# Variants of an antibody Fv against BH1707

Target, the BH1707 protein of Halalkalibacterium (possibly one domain of it): MNREDLEQLEKLTSQLRKQNNEAYHHYIHTVRGDESYEPDFYGQVKPFADSVKEKSDEWKPLALRYVKQYEPDYVYPLQVENTVENLEIISVQSFFPKTGKKRFVEMIKSIDFILEQLEEQVRVTRKGKAH

Starting Fv: VH: EVQLVQSGAEVKKPGESLKISCKGSGYSFTGDWIGWVRQMPGKGLEWMGIIYPAKDTIRYSPSFQGQVTISADKSITTAYLQWSSLKASDTAMYYCARFSFDIYEFSLHWGQGTLVTVSS VL: DIVMTQTPLSSPVTLGQPASISCRSSQSLDDSDYATDLYWLQQRPGQPPRLLIYEASNRYSGVPDRFSGSGAGTDFTLKISRVEAEDVGVYYCMQDVYNRLTFGGGTKVEIK

The two are predicted to dock like this:
């Protein structure tokens, strides 16, 4: 992968990591914190889910190329695919009171683990390529 | 390290107003909840209310609704508890508590307490 | 609101012996889709409360392994396997469903 692709991969990985954390905090504090909460589908749910999907659609091919070329620790092609699928799920589920906490938090953790591992290892790869 | 530092002890007379503070130290994510807990002399812990400063969401215990005002300054992650007119029965220790929701680790941090004494 | 009932109110214990504290909620604190929203706090004399156990059974960082939590639904237990002098204080269960905290009435642990 060239320098520009690695830079974009790191940026998208960091942005998706932030969105995953935003989904977690919205669910925990806003949705679970208010028994009268009603999701605003067109004002909140759809814009957030569309933003996550836009970034994850761009991220996926870059992440798969990186995994194939550099064989990072703990990150395999199937986990990249699962992370995209889980990001799409949690980006919507984070707005609904019916979402079960245990399963939701487990998905959030699984997503963050993959993104953290990739973010760190891409940074190391970029530093090595800078010279 | 997260720490909660509360304002100092207060000695007041019935009918006076009061505002006490709870300031978080050490950078933390803005997703924290700040709660207020009363402990009357020799008694247990009583939930007063909670604020989520990022969304200005406030929840009061039914026993304290209309009795106190909870607020926050979002820019400094400082929560406040205030009375418009203190009563002798408000004599208590008041704690703030901070719920820190890291994805991997739940934590609950307590302030050192603010002793409020209201006597005629 | 969910009412939390603790027993006993006072637990005098010989040093090195176990202590067991019960907490009962007026409603179930778990279901198939939620984690258990039960916590145990310790308040030593003259100190603020501190977290011991979260989600019914998870020991908080730095809490000695002589403390253990168990239970589900409406019935929860905190156990201290071997009480030490530093364990003197009042123990509270707490729940946080919908960020509406309620506490048990407290259990005083003291040395005989």
């Amino acid at each position: 992968m060239n320098r520009e692709d690695l830079e974009q991969l790191e940026k998208l990985t960091s942005q998706l990591r932030k969105q995953n954390n935003e989904a977690y905090h919205h669910y925990i504090h806003t949705v679970r914190g208010d028994e009268s909460y009603e999701p605003d589908f067109y004002g909140q749910v759809k814009p957030f889910a569309d933003s996550v999907k836009e970034k994850s659609d761009e991220w996926k091919p870059l992440a798969l190329r990186y995994v194939k070329q550099y064989e990072p620790d703990y990150v395999y092609p199937l986990q990249v695919e699962n992370t995209v699928e889980n990001l799409e799920i949690i980006s919507v589920q984070s707005f609904f009171p019916k979402t079960g906490k245990k399963r939701f938090v487990e998905m959030i953790k699984s997503i963050d683990f993959i993104l953290e591992q990739l973010e760190e290892q891409v940074r190391v790869t970029r530093k090595g390529k800078a010279h | 390290e997260v720490q909660l530092v509360q304002s100092g002890a207060e000695v007041k007379k019935p009918g006076e107003s009061l505002k006490i503070s709870c300031k978080g130290s050490g950078y933390s994510f803005t997703g924290d909840w700040i709660g207020w807990v009363r402990q009357m002399p020799g008694k247990g812990l009583e939930w007063m209310g909670i604020i989520y400063p990022a969304k200005d969401t406030i929840r009061y215990s039914p026993s304290f609704q209309g009795q106190v005002t909870i607020s926050a300054d979002k820019s400094i992650t400082t929560a406040y508890l205030q009375w418009s007119s203190l009563k002798a029965s408000d004599t208590a220790m008041y704690y703030c508590a901070r719920f820190s929701f890291d994805i991997y680790e739940f934590s609950l941090h307590w302030g050192q307490g603010t002793l409020v004494t209201v006597s005629s | 609101d969910i009412v939390m009932t603790q027993t006993p109110l006072s637990s005098p214990v010989t040093l090195g012996q176990p202590a067991s504290i019960s907490c009962r909620s007026s409603q179930s604190l778990d279901d198939s889709d939620y984690a258990t929203d039960l916590y145990w706090l310790q308040q030593r004399p003259g100190q603020p409360p501190r977290l011991l156990i979260y989600e019914a059974s998870n020991r908080y960082s730095g809490v000695p392994d002589r403390f253990s939590g168990s239970g589900a639904g409406t019935d929860f237990t905190l156990k201290i396997s071997r009480v030490e002098a530093e364990d003197v204080g009042v123990y509270y269960c707490m729940q946080d469903v919908y960020n509406r905290l309620t506490f048990g009435g407290g259990t005083k642990v003291e040395i005989k």

Binder residues carry the prefix H: (heavy chain) or L: (light chain), and target residues carry none. Numbering is sequential along each chain. All structures and outcomes come from computation, not experiment.

The site is largely helical. The heavy chain meets Tyr24, Ile28 and His29, and its CDR-H3 also reaches Ile108, Lys109 and Asp112. The light chain faces a charged surface around Arg32, Glu35 and Lys101. Each variant is built on and compared with the reference, the best design up to that point.

## H:D102M and L:Y34N

H:Asp102 in CDR-H3 only grazes Tyr24, as L:Tyr34 in CDR-L1 does Lys102. With methionine and asparagine in their respective places, predicted binding deteriorates. No reliable pose emerges, and such faint original contacts do not explain the loss. Neither change is kept.

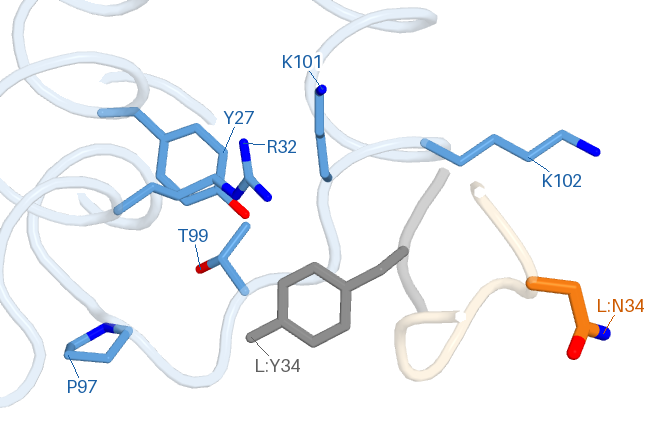
L:Y34N laid onto the reference pose, with the old side chain gray, the new one orange, and target residues including Arg32, Lys101 and Lys102 blue. Throughout, dashed lines are the polar contacts of just the one model drawn; only those that persist from model to model count as bonds in the text.

## L:D37M

L:Asp37 in CDR-L1 forms salt bridges with Arg32 and Lys101. With methionine here, modelled binding drops. The variant cannot be placed with confidence, probably because a neutral, hydrophobic side chain leaves these positive charges without their partner. The aspartate stays.

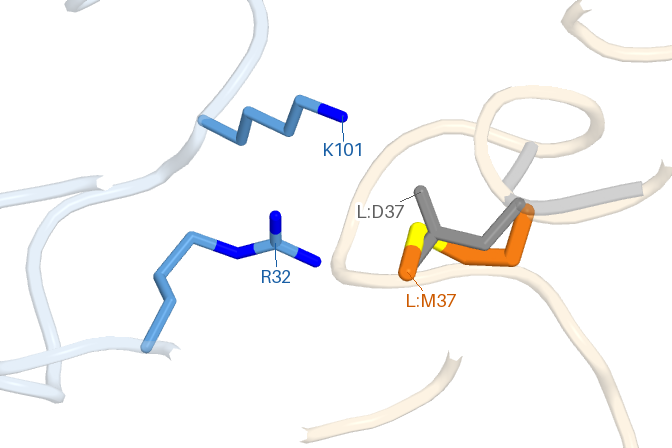
L:D37M laid onto the reference pose, beside Arg32 and Lys101.

## H:F101W and L:D37Q

H:Phe101 in CDR-H3, which rests against Ile28 and His29, becomes tryptophan, while the salt-bridging L:Asp37 becomes glutamine. Next to the reference, this variant is predicted to bind worse, and it is set aside. Its pose is uncertain. Losing the negative charge may suffice, as with L:D37M, although the larger ring could also contribute.

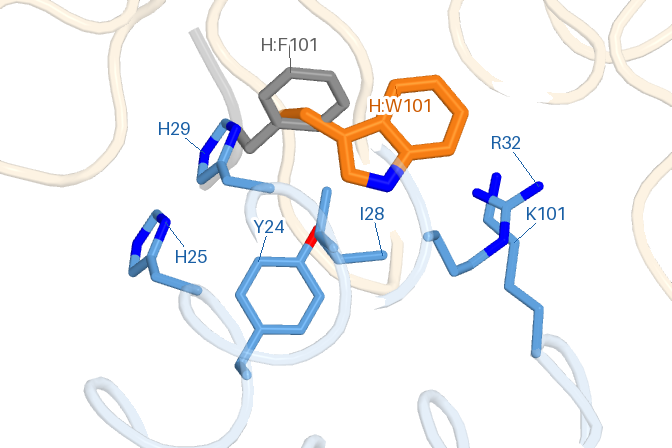
H:F101W laid onto the reference pose, with Tyr24, His25, Ile28 and His29.

## H:G31N and H:R59I

H:Gly31 in CDR-H1 brushes His25 and His29. H:Arg59 in CDR-H2 forms a salt bridge with Asp34 and a hydrogen bond to the Gly33 backbone. With asparagine and isoleucine, respectively, the computed grip tightens, and this variant becomes the reference.

H:Asn31 makes the same marginal contacts as glycine, and H:Ile59 only skims Gly33. The contacts thus do not explain the gain, and neither change can be credited alone, but the Asp34 salt bridge appears dispensable.

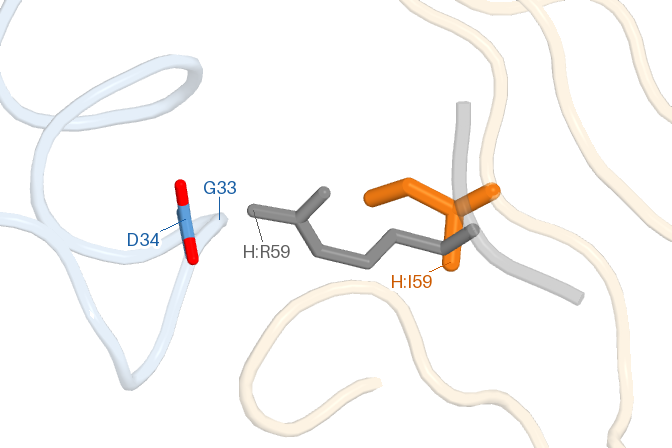
H:R59I beside Gly33 and Asp34.

## H:Y104E and L:D33W

In the new reference, H:Tyr104 in CDR-H3 lies against Lys109 and hydrogen-bonds to Asp112 and the Phe113 backbone. L:Asp33 in CDR-L1 hydrogen-bonds to the backbone of Lys101, Lys102 and Arg103. For H:Y104E with L:D33W, predicted binding is much lower, and both are discarded.

No dependable pose is found. Glutamate may be repelled by Asp112, and tryptophan cannot accept hydrogen bonds as a carboxylate does, so either change could be responsible.

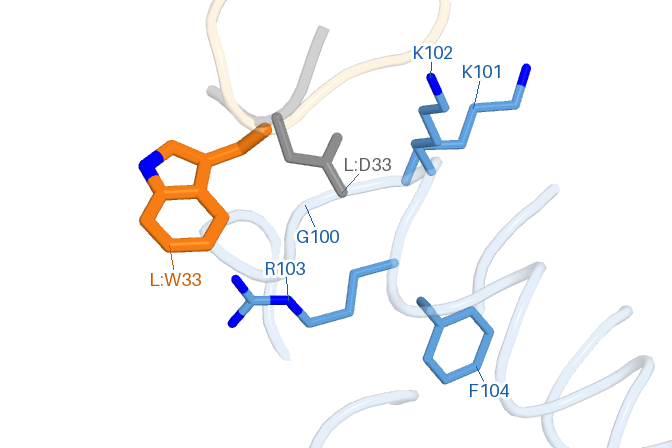
L:D33W laid onto the reference pose, along Gly100 to Phe104.

## H:F101I

H:Phe101 covers Ile28 and His29, while its backbone hydrogen-bonds to Tyr24. The isoleucine variant should bind far less avidly than the reference, so phenylalanine stays. The bound arrangement is unresolved, but hydrophobicity alone seems insufficient: a short, branched side chain probably cannot reproduce the fit of the flat phenyl ring.

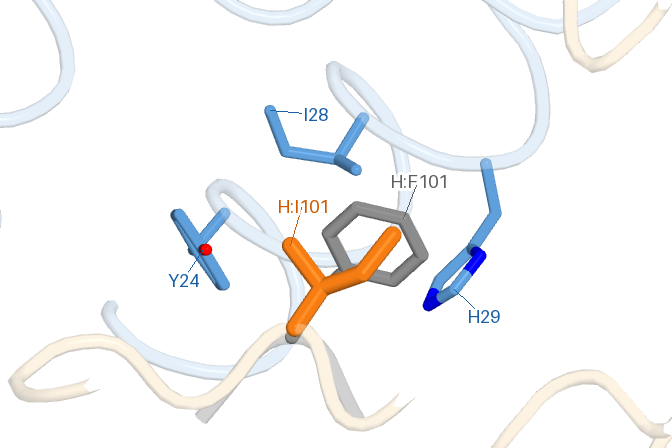
H:F101I with Tyr24, Ile28 and His29.

## L:Y98F

L:Tyr98 in CDR-L3 lies along Arg32, Gly33, Asp34 and Glu35. When phenylalanine replaces it, predicted binding holds steady. The ring keeps the same partners, suggesting that the hydroxyl adds little. Elsewhere, H:Tyr104 gains a hydrogen bond to the Lys109 backbone without evident benefit. The reference is unchanged.

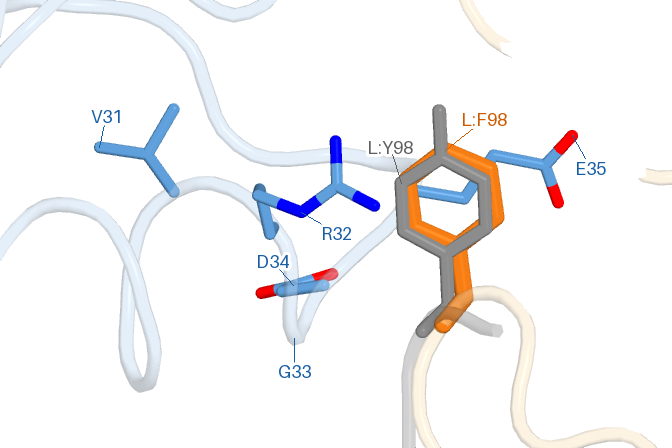
L:Y98F along Val31 to Glu35.

## H:W33H

H:Trp33 in CDR-H1 sits against His29 and hydrogen-bonds to it. With histidine in its place, modelled binding drops, and the change is not kept. Both kinds of contact survive, so they offer no clear reason for the decline.

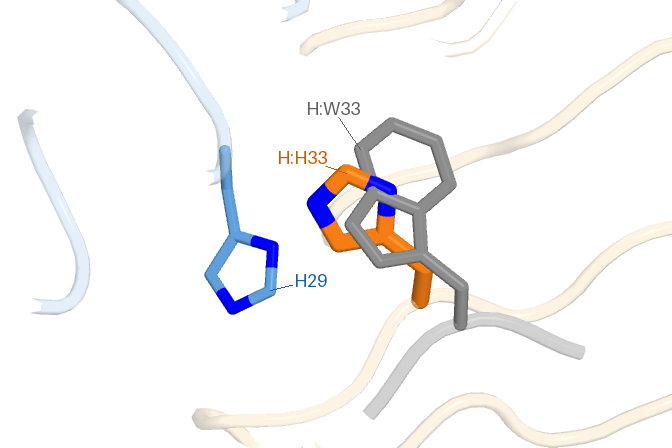
H:W33H beside His29.

## H:W33T

The same partner of His29, H:Trp33, now becomes threonine. This variant is expected to bind about as well as the reference, which is retained. Threonine hardly reaches His29, and L:Asp33 loses its hydrogen bond to the Lys102 backbone. Since histidine keeps the His29 contacts and fares worse, those contacts do not seem to decide the outcome at this position.

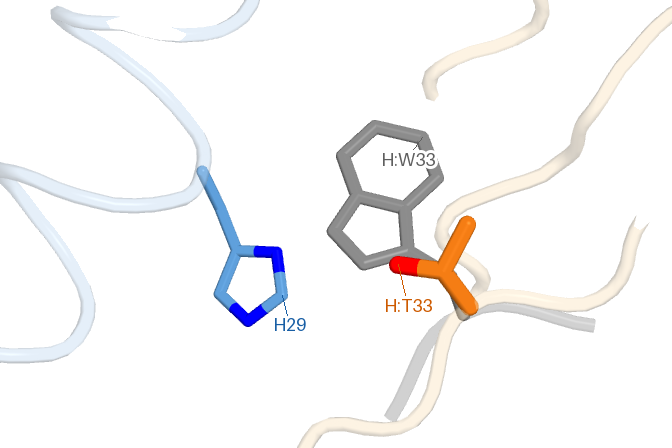
H:W33T beside His29.

## L:D33Y

L:Asp33 nestles against Gly100 and Lys102 and bonds to the backbone from Lys101 to Arg103. With tyrosine here, the predicted grip loosens sharply, and the aspartate is kept. No trustworthy pose remains. A compact carboxylate can accept hydrogen bonds from neighbouring backbone amides at the start of a helix, which a bulky aromatic probably cannot match. This also fits the variant containing L:D33W.

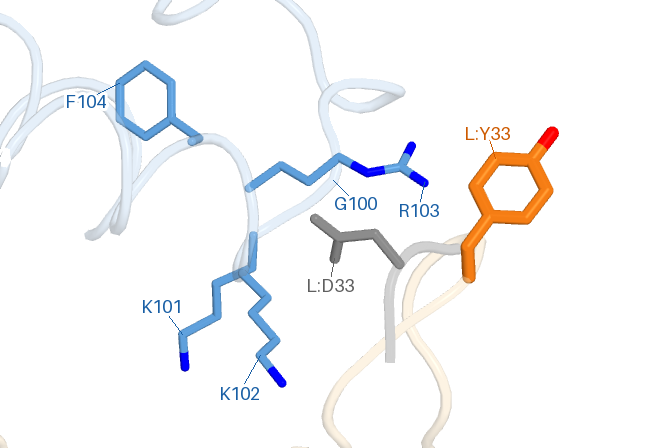
L:D33Y along Gly100 to Phe104.

## H:N31D and L:Y98R

H:Asn31 lightly touches His25 and His29, and L:Tyr98 spans Arg32 to Glu35. For the aspartate and arginine pair, computed binding is lower, and neither is carried forward. The pose is in doubt. Arginine removes a packing ring and may be repelled by Arg32, but its effect cannot be separated from that of H:N31D.

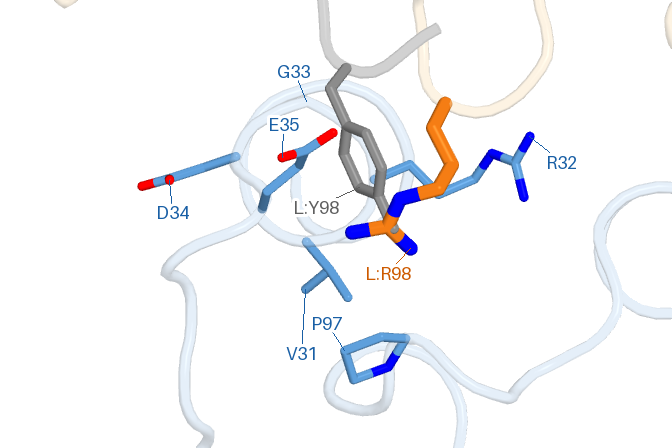
L:Y98R with Val31 to Glu35 and Pro97.

## L:N99Y

L:Asn99 in CDR-L3 makes only glancing contact with His29 and Gly33. The tyrosine variant should bind far more avidly than the reference, and it takes over that role.

L:Tyr99 lies against Gly33 and hydrogen-bonds to the Ile28 backbone, while L:Tyr98 gives up its Gly33 contact. Glycine leaves the main chain exposed, so the gain probably comes from a ring that covers this surface and carries a hydroxyl within reach of Ile28.

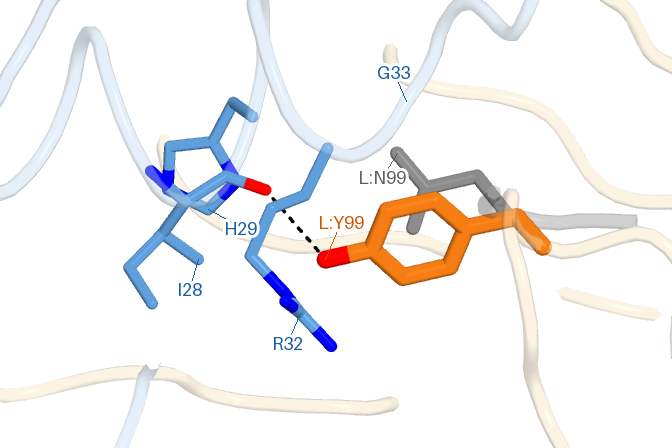
L:N99Y with Ile28, His29, Arg32 and Gly33.

## H:N31D and L:Y99N

H:Asn31, now resting on His25, becomes aspartate, and L:Tyr99, the partner of Ile28 and Gly33, returns to asparagine. Predicted binding deteriorates greatly, so the reference stands.

Both new residues make backbone-mediated hydrogen bonds with His29, and L:Asp31 loses contact with Gly100. Given the effect of L:N99Y alone, removing the tyrosine likely explains much of the loss, although H:N31D may add to it.

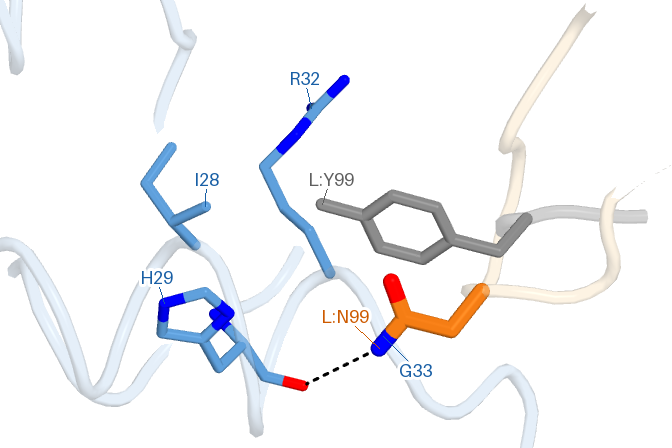
L:Y99N with Ile28, His29, Arg32 and Gly33.

## H:Y104W and L:Y34R

H:Tyr104 leans on Lys109 and hydrogen-bonds to Asp112, whereas L:Tyr34 just reaches Lys102. With tryptophan and arginine, respectively, modelled binding rises, and both changes enter the reference.

H:Trp104 keeps the Lys109 contact and the Asp112 hydrogen bond and also packs against Phe113. L:Arg34 finds no consistent partner, while L:Asp33 gains a bond to the Lys101 backbone. The indole, a broader ring that still donates a hydrogen bond, is a plausible cause, but neither change is tested alone.

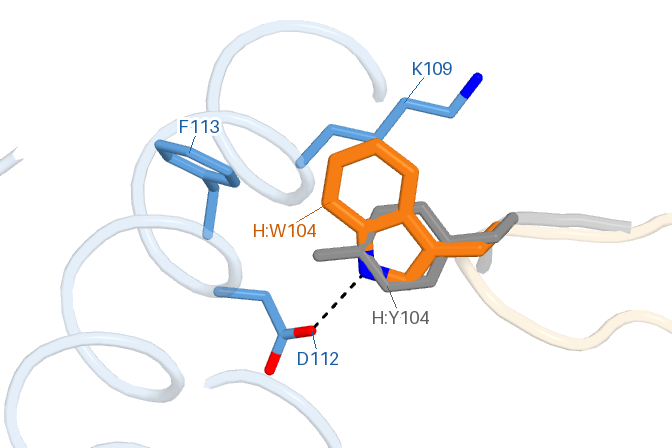
H:Y104W with Lys109, Asp112 and Phe113.

## H:Y52R

H:Tyr52 in CDR-H2 rests against His29. Next to the reference, the arginine variant is predicted to bind better, and it is carried forward.

H:Arg52 keeps the His29 contact and adds a hydrogen bond to Thr30, probably helped by its length and polar tip. CDR-L1 contacts also shift and may contribute. L:Ser32 gains hydrogen bonds with Arg32 and Pro97, L:Asp33 packs against Lys101 but loses its Arg103 bond, and L:Ala35 parts from Lys101 and Lys102.

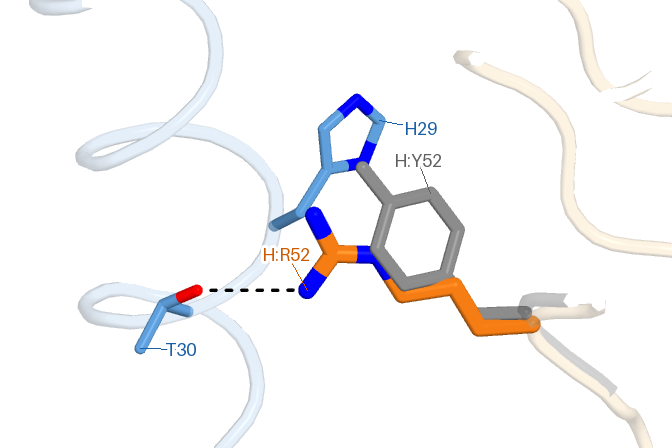
H:Y52R beside His29 and Thr30.

## L:D37E

L:Asp37 forms a salt bridge with Arg32 in this reference. With glutamate, one methylene longer, the computed grip loosens, and the change is dropped. The salt bridge persists, but neighbouring L:Thr36 loses its hydrogen bond to Arg32. Together with the methionine and glutamine variants, this suggests that both charge and length matter here.

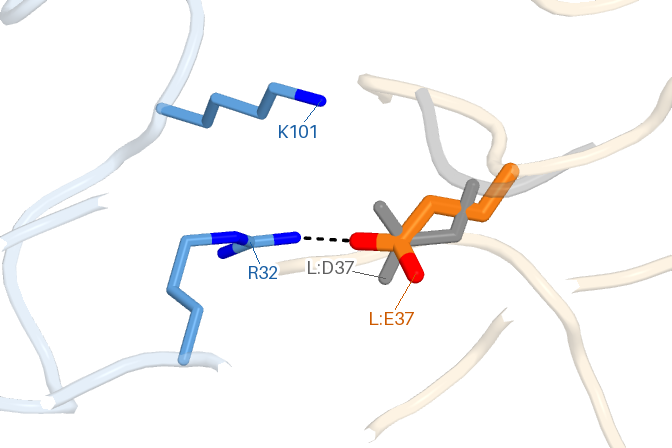
L:D37E beside Arg32 and Lys101.

## The best design and what the target favors

The best design overall: VH: EVQLVQSGAEVKKPGESLKISCKGSGYSFTNDWIGWVRQMPGKGLEWMGIIRPAKDTIIYSPSFQGQVTISADKSITTAYLQWSSLKASDTAMYYCARFSFDIWEFSLHWGQGTLVTVSS VL: DIVMTQTPLSSPVTLGQPASISCRSSQSLDDSDRATDLYWLQQRPGQPPRLLIYEASNRYSGVPDRFSGSGAGTDFTLKISRVEAEDVGVYYCMQDVYYRLTFGGGTKVEIK

It carries H:G31N, H:Y52R, H:R59I, H:Y104W, L:Y34R and L:N99Y. It is predicted to bind far better than the starting Fv, with a confidently modelled interface.

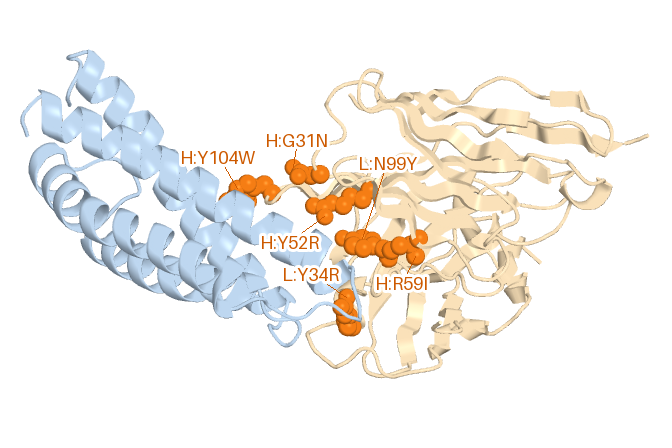
The final complex, with the target pale blue, the binder pale orange, and side chains that differ from the start as orange spheres.

On the helical surface, the predictions favor aromatic side chains matched to their surroundings. H:Phe101 covers Ile28 and His29, L:Tyr99 covers Gly33 while bonding to the Ile28 backbone, and H:Trp104 spans Lys109 and Phe113 while bonding to Asp112. H:Ile103, never varied, adds packing around Tyr24 and Ile108. A long hydrogen-bond donor, H:Arg52, suits Thr30.

On the basic surface, they favor short acidic side chains: L:Asp33 against the Lys101 and Lys102 backbone, and L:Asp37 against Arg32. L:Thr36 and L:Glu55 also engage Lys101 in the final model. L:Arg34 bonds to the Arg32 backbone there, but brings like charges close, so its own value is uncertain.

The predictions tolerate phenylalanine at L:98 and threonine at H:33. They disfavor bulky aromatics at L:33, neutral or longer side chains at L:37, isoleucine at H:101, histidine at H:33 and asparagine at L:99. Placing like charges beside Asp112 (H:Y104E) or Arg32 (L:Y98R) also looks unfavorable, although that evidence comes only from paired changes.